The target is human Arf-GAP with Rho-GAP domain, ANK repeat and PH domain-containing protein 1 (ARAP1).

Target sequence: ASMGDTLSEQQLGDSDIPVIVYRCVDYITQCGLTSEGIYRKCGQTSKTQRLLESLRQDARSVHLKEGEQHVDDVSSALKRFLRDLPDGLFTRAQRLTWLEASEIEDEEEKVSRYRELLVRLPPVNRATVKALISHLYCVQCFSDTNQMNVHNLAIVFGPTLFQTDGQDYKAGRVVEDLINHYVVVF

Starting antibody Fv, with VH and VL each numbered sequentially: VH: QVQLQESGPGLVKPSQTLSLTCSFSGFSLSTYGVGVGWIRQPSGKGLEWLAHIYWDDDKYYNPSLKSRLTISKDTSKNQVSLKITSVTAADTAVYFCAHRGWYTGYFDYWGQGTLVTVSS VL: DIQMTQSTSSLSASVGDRVTITCRASQSIRSYLSWYQQKPGKAVKLLIYYASSLESGVPSRFSGSGSGTDYTLTISSLQQEDFATYFCHQDYRLPYTFGQGTKLEIK

The two are predicted to dock like this:
Amino acid sequence: ASMGDTLSEQQLGDSDIPVIVYRCVDYITQCGLTSEGIYRKCGQTSKTQRLLESLRQDARSVHLKEGEQHVDDVSSALKRFLRDLPDGLFTRAQRLTWLEASEIEDEEEKVSRYRELLVRLPPVNRATVKALISHLYCVQCFSDTNQMNVHNLAIVFGPTLFQTDGQDYKAGRVVEDLINHYVVVF
Amino acid sequence: QVQLQESGPGLVKPSQTLSLTCSFSGFSLSTYGVGVGWIRQPSGKGLEWLAHIYWDDDKYYNPSLKSRLTISKDTSKNQVSLKITSVTAADTAVYFCAHRGWYTGYFDYWGQGTLVTVSS
Amino acid sequence: DIQMTQSTSSLSASVGDRVTITCRASQSIRSYLSWYQQKPGKAVKLLIYYASSLESGVPSRFSGSGSGTDYTLTISSLQQEDFATYFCHQDYRLPYTFGQGTKLEIK
């Protein structure tokens, strides 16, 4: 099954965040914040695919249970969903503008630029970015245990969120900046 | 119409293996997302989850009993089996099987239960 | 393990009464709670899932509420067929656990 539909075509929750994103983020927050290598480790391909299929069929009906769904399968499902978005989370039209913003040297200017770029995103994309970055901020708060600091998360999520540019250090820098400046940007 | 029915030996001697079978209709373990679980109830006491198995043969056991439990399925016969080794009087209970969904997690259809007594 | 406590083991009531049965979890179960009805010699029946969702075919006089650690089952106008034992059950974290039950008896 294709996960190629736009973000706004996904089943949405009360907060206007795709339910598939909310379910995965909520589960990792419950069960995965102390898991070593969370988001860096890959889940089992077949279990990840089964989870994705169920979430795409009816995300509202899927309720993840601690001890039954492995955190790495859930984290892999979320990464796969984001990577396969046809226009990407930050949209293809704005991709280069986001990457260029990461090179601004003055920190206050860079933060101001990120705020401007967030306003330009479609509402569902903006809400999803906020929810995801908020979650990653929480993940790095447990880095002494899970071994996933801001830099490690940026390495994983830069390529994931900006798609197909996996060797572009700017993608990681955007993610790192957004996590480091979460309070003032969002 | 979903129906489940437990069958078992009624009486088992200590140290033997208790074997239970759940026969069901109205659903199939070839169906994506389908699971069947076992719950027991000693006389005058609460319910205790024992194990469950899903359509893809994933199995889950209560950790307190895991070394003694084996759950298995026969999809073509619409049956799920539970074995409990080395039984004692503490295993005397009514045993239920019940349907559960992979992602929903609650037991929506139950059998009527079968009493198993462990006695010398 | 998450312990589920039903503090009342037996409750007497008359037909027509409003009855409330409580269930407390030893830690938050995030509304992953179901209510079951048990009568002797009969299959156990699911009444409520996810704390407040009514199972298909269950009379609307049954309702569930609560969140976090504290949950209730309410029967708004007790009927003759409602005299039974009621169990709560958490399906948030393995091992899944049940309350000890509340037996509802005719006064």
């Amino acid at each position: 099954a294709s996960m190629g539909d736009t973000l706004s075509e996904q089943q949405l929750g009360d907060s206007d965040i795709p339910v598939i994103v909310y379910r995965c983020v909520d589960y990792i927050t419950q069960c995965g914040l102390t898991s070593e290598g969370i988001y860096r480790k890959c889940g089992q391909t077949s279990k990840t695919q089964r989870l994705l299929e169920s979430l795409r069929q009816d995300a509202r009906s899927v309720h993840l249970k601690e001890g039954e769904q492995h955190v790495d399968d859930v984290s892999s499902a979320l990464k796969r969903f984001l990577r396969d978005l046809p226009d990407g989370l930050f949209t293809r039209a704005q991709r280069l503008t986001w990457l260029e913003a990461s090179e601004i040297e003055d920190e206050e200017e860079k933060v101001s630029r990120y705020r401007e770029l967030l306003v330009r995103l479609p509402p569902v994309n903006r809400a999803t970015v906020k929810a995801l970055i908020s979650h990653l901020y929480c993940v790095q708060c447990f880095s002494d245990t899970n071994q996933m600091n801001v830099h490690n998360l940026a390495i994983v999520f830069g390529p994931t969120l900006f798609q197909t540019d996996g060797q572009d250090y700017k993608a990681g820098r955007v993610v790192e900046d957004l996590i480091n400046h979460y309070v003032v940007v969002f | 119409q979903v129906q489940l029915q437990e069958s078992g030996p009624g009486l088992v001697k200590p140290s033997q293996t208790l074997s239970l079978t759940c026969s069901f209709s109205g659903f199939s373990l070839s169906t994506y997302g389908v699971g069947v679980g076992w719950i027991r109830q000693p006389s005058g006491k609460g319910l205790e989850w024992l194990a469950h198995i899903y359509w893809d043969d994933d199995k889950y056991y209560n950790p307190s009993l895991k070394s003694r439990l084996t759950i298995s399925k026969d999809t073509s016969k619409n049956q799920v089996s539970l074995k409990i080794t080395s039984v004692t009087a503490a295993d005397t209970a009514v045993y239920f099987c019940a349907h559960r969904g992979w992602y929903t997690g609650y037991f929506d259809y139950w059998g009527q239960g079968t009493l198993v007594t462990v006695s010398s | 393990d998450i312990q589920m406590t039903q503090s009342t083991s037996s409750l007497s009531a008359s037909v027509g009464d409003r009855v409330t049965i409580t269930c407390r979890a030893s830690q938050s179960i995030r509304s992953y709670l179901s209510w079951y009805q048990q009568k002797p010699g009969k299959a156990v029946k699911l009444l409520i899932y996810y704390a407040s969702s009514l199972e298909s075919g269950v009379p609307s006089r049954f309702s569930g509420s609560g969140s976090g650690t504290d949950y209730t089952l309410t029967i708004s106008s007790l009927q003759q067929e409602d005299f039974a034992t009621y169990f709560c059950h958490q399906d948030y974290r393995l091992p899944y656990t049940f309350g000890q039950g509340t037996k509802l008896e005719i006064k």

Every effect described here, like every structure, comes from computational prediction rather than measurement.

Candidate 1 carries VL S34N, in CDR-L1, and ranks about level with the start. Neither antibody can be placed reliably on the target, so there are no contacts to compare. The starting sequence remains the working design.

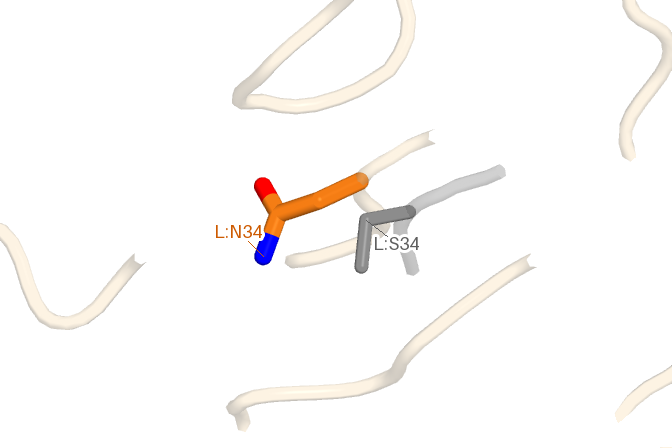
VL S34N, with the old side chain gray and the new one orange; target residues, blue in other close-ups, are too distant to appear. Only one of the repeated predictions is pictured each time, with dashes for its possible hydrogen bonds; only those that persist from model to model count as bonds in the text.

Candidate 2 introduces VH W102Y, in CDR-H3, and is predicted to bind more tightly. A credible pose emerges in which VH Tyr102 lies against target Glu68 and Gln69, hydrogen-bonding to the Glu68 backbone and, through its own backbone, to Gln69. The smaller ring may fit this version of the loop better. The mutation is kept.

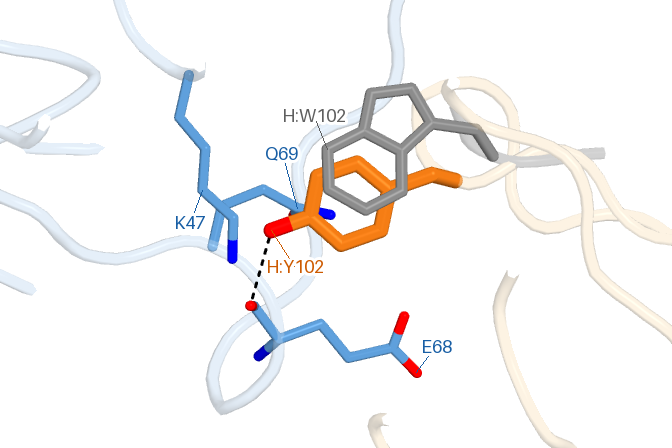
VH W102Y beside target Lys47, Glu68 and Gln69.

Candidate 3 combines VH Y103W with VL Y32S, and predicted affinity is higher again. VH Tyr103 touched target Arg50, Leu51 and Gln69. The tryptophan leaves Arg50 but extends across Leu51, Ser54, Val62, Leu64 and Gln69, hydrogen-bonds to Ser54 and preserves a main-chain hydrogen bond with His63. VL Ser32 gives up the tyrosine's bond to the target Leu64 backbone and only grazes Lys65.

Elsewhere, VH Tyr32 bonds to target Ser54, VH Tyr60 bonds to the Glu68 backbone, and VH Asp56 forms a salt bridge with Arg50, while VH Tyr102 loses its hydrogen bonds. Fuller coverage of the hydrophobic patch plausibly helps, although neither mutation is tested alone. Both join the working design.

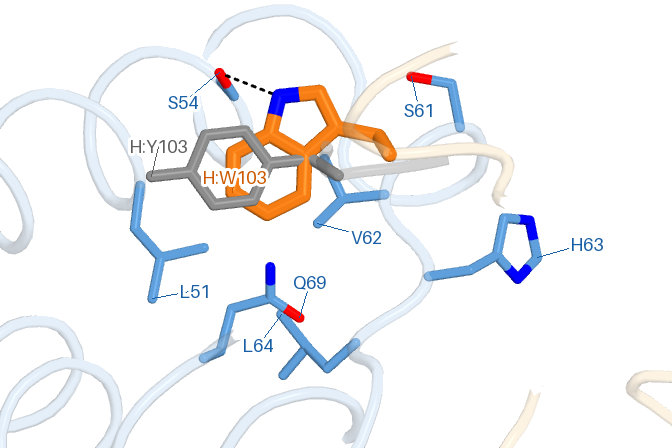
VH Y103W among target Leu51, Ser54, Val62, His63, Leu64 and Gln69.

Candidate 4, VH W103L alone, probably ranks worse. The pose shifts, and the leucine holds none of the tryptophan's contacts. In this background the large ring may help settle the loop, and it is retained.

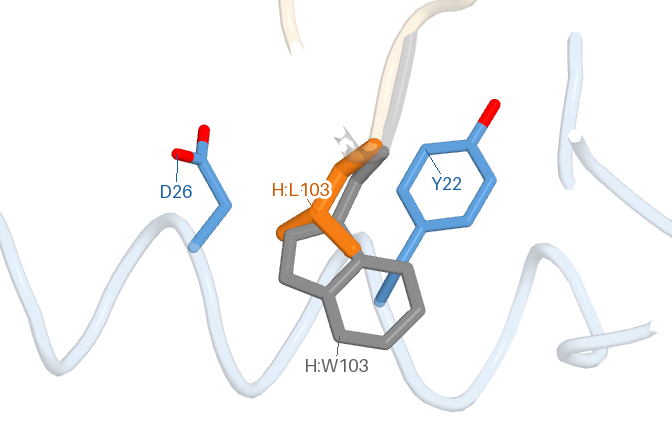
VH W103L near target Tyr22 and Asp26, with the old binder laid onto the new pose.

Candidate 5 pairs VH Y102W with VH W103M and is predicted to bind more weakly. Where VH Tyr102 only brushed target Glu68 and Gln69, tryptophan rests on Arg50 and Leu51. The methionine keeps target Val62, Leu64, Gln69 and the His63 bond but misses Leu51 and Ser54, and VH Thr104 loses its backbone bond to Lys65. These losses seem to outweigh the gains, and the pair is dropped.

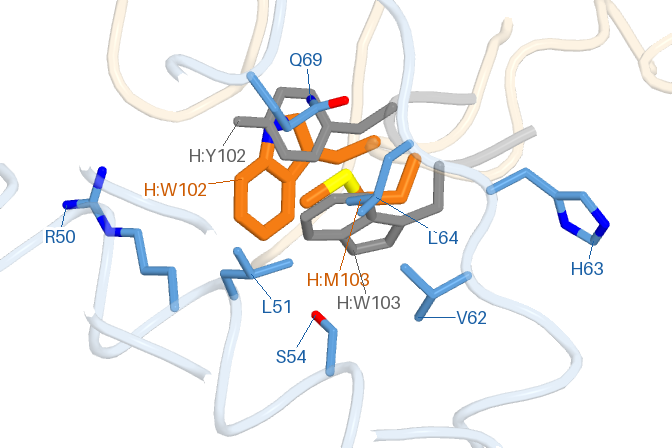
VH W103M and Y102W with target Arg50, Leu51, Ser54, Val62, His63 and Leu64.

Candidate 6, with VH Y102W and W103I, ranks far worse than the working design and is discarded. No dependable pose remains. Only VH position 103 separates it from candidate 5, which implicates isoleucine in the further decline. Its branch next to the backbone may hinder the conformation that pairs with target His63.

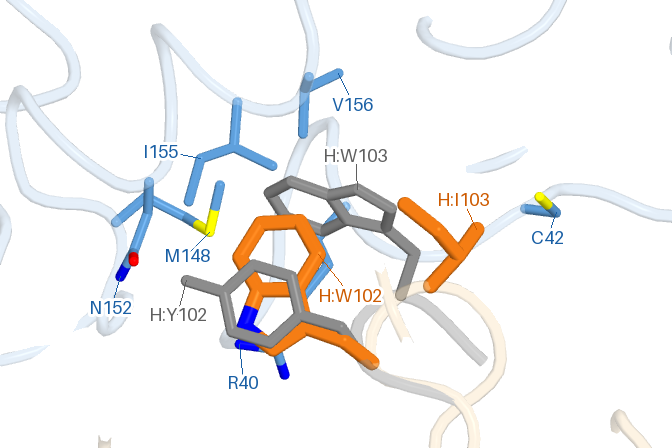
VH W103I and Y102W near target Arg40, Cys42, Met148 and Asn152, with the old binder laid onto the new pose.

Candidate 7 brings together VH D56N, Y102W and W103L, a set predicted to be tolerated without clear gain. VH Leu103 now contacts target Leu51, Val62 and Gln69 and keeps the His63 bond, while VH Trp102 leans on Arg50. Leucine can therefore occupy the patch. However, neutral VH Asn56 cannot form the salt bridge to Arg50, and the links from VH Asp58 to target Lys47 and from VH Tyr60 to Glu68 disappear. The working design stays unchanged.

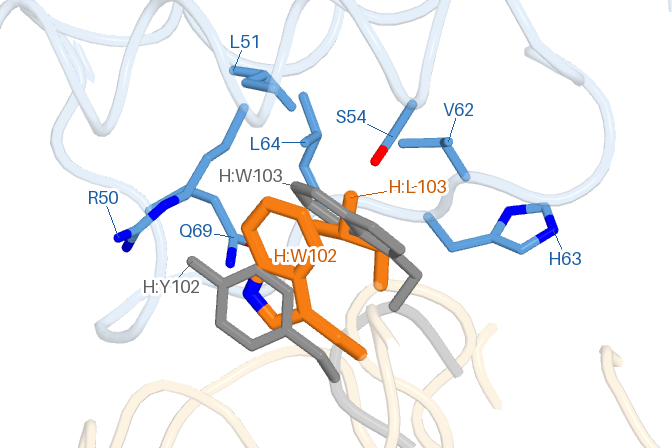
VH W103L and Y102W with target Arg50, Leu51, Val62, His63 and Gln69.

Candidate 8 combines VH Y102W and W103L with VL R93N, and predicted affinity is lower. The two VH residues make the same contacts as in candidate 7. In CDR-L3, VL Arg93 lay along target Glu66 and paired with its charge, whereas the shorter, neutral asparagine hardly reaches it. VL Leu94 loses its main-chain bond with Glu66 and its contact with Glu68, and VH Tyr60 loses its Glu68 bond. A loosened hold on this acidic target loop is a likely cause, and the set is rejected.

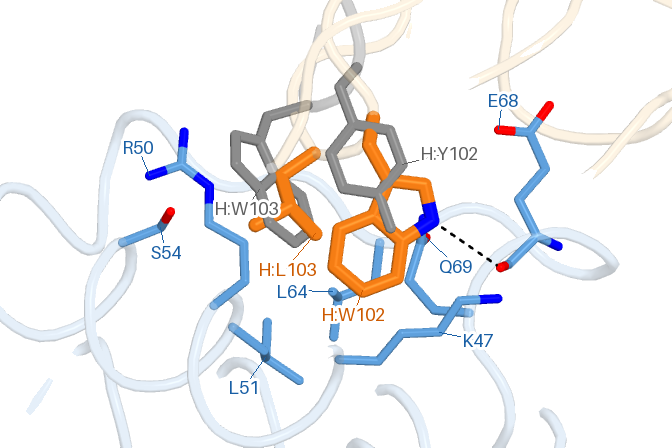
VH W103L and Y102W with target Lys47, Arg50, Leu51, Leu64, Glu68 and Gln69.

Candidate 9 carries VH V34M, Y102F and W103L, which together are predicted to be advantageous. VH Phe102 exchanges the tyrosine's glancing contacts for packing against target Arg50. VH Leu103 covers Val62, Leu64 and Gln69, a smaller area than tryptophan did, with the His63 bond intact. VH Asp58 gains packing and a salt bridge with Arg50, and VH Tyr32 reaches target Glu53. Closer engagement of Arg50 may explain the gain, though VH Met34, which has no lasting target contact, could contribute indirectly. All three mutations are carried forward.

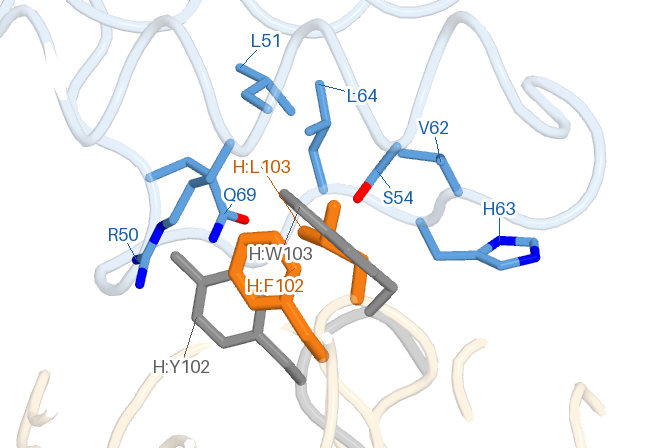
VH W103L and Y102F with target Arg50, Val62, His63, Leu64 and Gln69.

Candidate 10 adds VH F102W, VH L103M and VL S34N, and ranks worse. The new VH side chains touch the same target residues as their predecessors, and VL position 34 stays off the interface. The newly gained contacts of VH Asp58 with target Arg50 and VH Tyr32 with Glu53 vanish, which may contribute. None of the mutations is adopted.

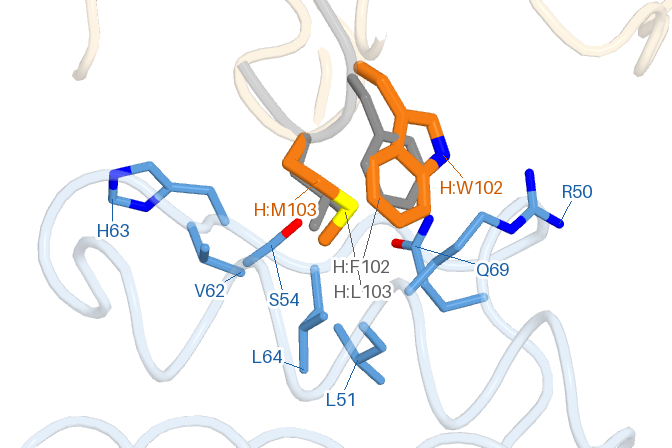
VH L103M and F102W with target Arg50, Val62, His63, Leu64 and Gln69.

Candidate 11, bearing VH H99R, VH F102W and VL S34N, is predicted to bind more weakly. Neither VH Arg99 nor VL Asn34 steadily touches the target. VH Trp102 spreads beyond target Arg50 to Lys47 and Gln69, and VH Asp56 gains a salt bridge with Lys47. Meanwhile VH Tyr32 leaves Glu53 and Ser54, changes its bonding with Arg50 and reaches the Ser46 backbone. This rearrangement may cost more than the new contacts supply, and the working design stands.

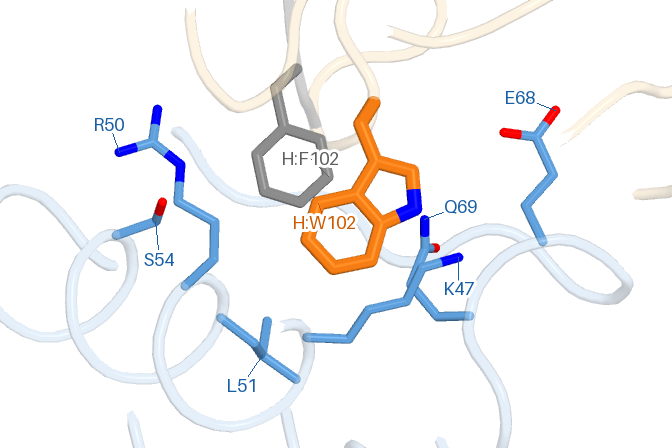
VH F102W with target Lys47, Arg50, Leu51, Ser54, Glu68 and Gln69.

Candidate 12 joins VH N62S and F102W to VL S34N and H89Q, and predicted affinity is slightly higher. Of the four, only VH Trp102 contacts the target, resting on Arg50 as phenylalanine did. VH Leu103 gains target Leu51 and VL Asp91 settles against Lys65, although VH Arg100 also comes near that like charge. The contacts lost in candidate 10 are lost here too, so they cannot alone decide the outcome. VL Gln89 or the framework residue VH Ser62 may act indirectly, but the contacts do not show how. This becomes the working design.

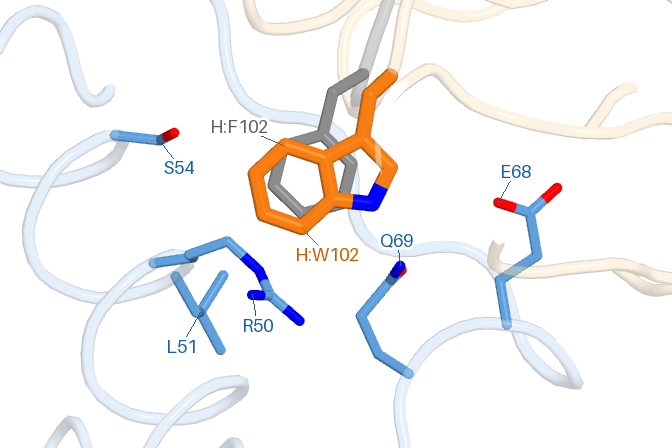
VH F102W with target Arg50, Leu51, Ser54, Glu68 and Gln69.

Candidate 13 makes VH S62N and T104P, a pair predicted to be damaging. VH Thr104 skimmed target Ser61 and Lys65, and proline sits more firmly on Ser61. However, neighbouring VH Leu103 loses Leu51 and its main-chain bond with His63, and VL Asp91 no longer packs against Lys65. Since VH position 62 lies off the interface, distortion of CDR-H3 by the rigid proline is the likelier cause. Neither mutation is kept.

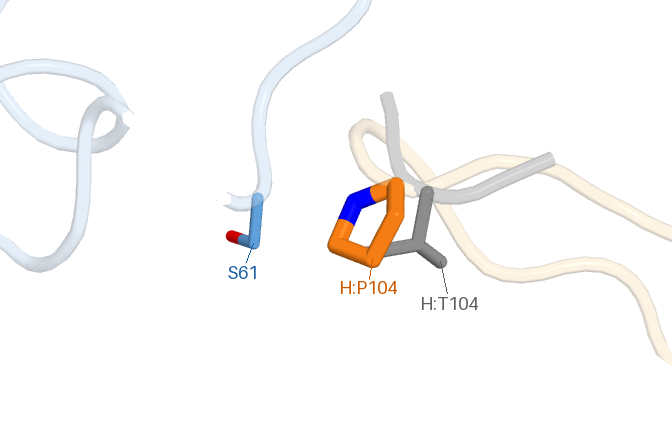
VH T104P beside target Ser61.

Candidate 14 carries VH S62N, VH W102Y and VL S32Y, and predicted affinity is essentially unchanged. Unlike the serine, VL Tyr32 reaches target His63, packing against it and forming a hydrogen bond, and VL Tyr96 gains packing with Glu68. In exchange, VH Tyr102 only grazes Arg50 and its surroundings, VH Asp58 loses its Lys47 salt bridge, and VL Asp91 loses its Lys65 packing. Gains and losses appear to cancel, so the working design is retained.

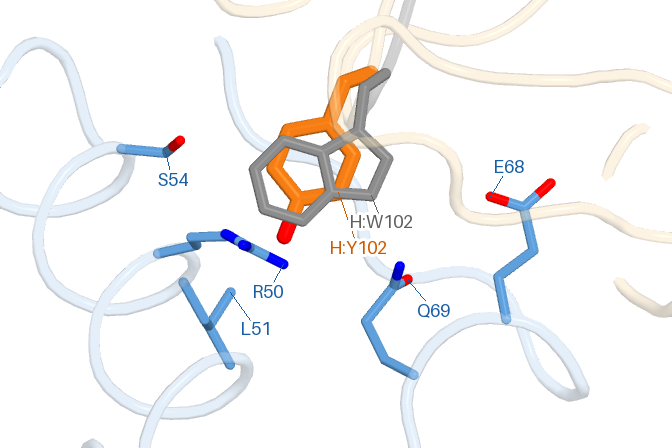
VH W102Y with target Arg50, Leu51, Ser54, Glu68 and Gln69.

Candidate 15, VL S28D in CDR-L1, ranks about the same. Neither serine nor aspartate makes a lasting target contact, consistent with a position indifferent to the added charge. Elsewhere VL Tyr96 gains contact with target Lys65, while VL Asp91 loses its packing there and VH Tyr32 loses its Ser54 bond. The mutation is not kept.

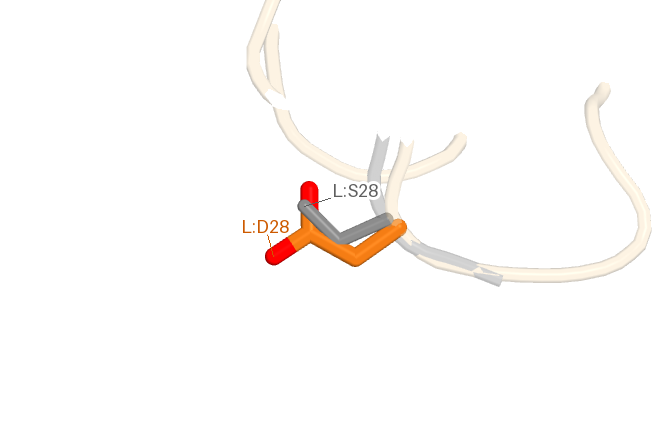
VL S28D, with no target residue near enough to be drawn.

The best design overall is candidate 12, which ranks far better than the start, with a moderately confident predicted interface. It carries VH V34M, N62S and Y103L and VL Y32S, S34N and H89Q, while VH position 102 has returned to tryptophan.

Final sequence: VH: QVQLQESGPGLVKPSQTLSLTCSFSGFSLSTYGMGVGWIRQPSGKGLEWLAHIYWDDDKYYSPSLKSRLTISKDTSKNQVSLKITSVTAADTAVYFCAHRGWLTGYFDYWGQGTLVTVSS VL: DIQMTQSTSSLSASVGDRVTITCRASQSIRSSLNWYQQKPGKAVKLLIYYASSLESGVPSRFSGSGSGTDYTLTISSLQQEDFATYFCQQDYRLPYTFGQGTKLEIK

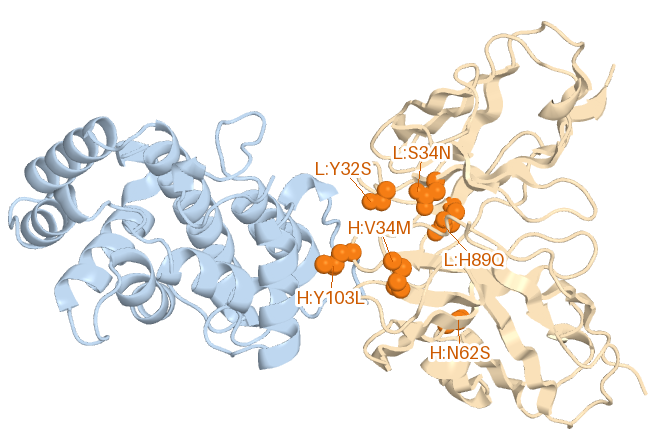
The whole final complex, with the target pale blue, the binder pale orange and side chains that differ from the start as orange spheres.

Against ARAP1, the predictions favor a hydrophobic side chain at VH position 103 that covers the patch around target Leu51, Val62 and Leu64 while its backbone pairs with His63. Tryptophan or leucine can serve, depending on the neighbours. In the best-ranked designs, leucine is accompanied by phenylalanine or tryptophan at VH position 102, lying against target Arg50.

Around this centre, they favor complementary charges and hydrogen bonds. Acidic VH Asp56, VH Asp58 and VL Asp91 meet target Arg50, Lys47 and Lys65 respectively, while basic VL Arg30, VL Arg93 and VH Arg100 meet Asp26, Glu66 and Glu68. Target Glu68 also takes hydrogen bonds from VH His52, Tyr54 and Tyr60 and VL Tyr96. The CDR-L3 backbone pairs with target Glu66, and VH Tyr32 bonds to Ser54. Most of these roles are inferred from the modelled pose and are untested by mutation.

The predictions argue against isoleucine at VH position 103 and, less directly, against methionine there, VH Pro104, VH Arg99 and the loss of VL Arg93, each seen only alongside other mutations. They also favor judging mutations in combination, since VH W103L probably ranks worse alone, yet that leucine belongs to the best design.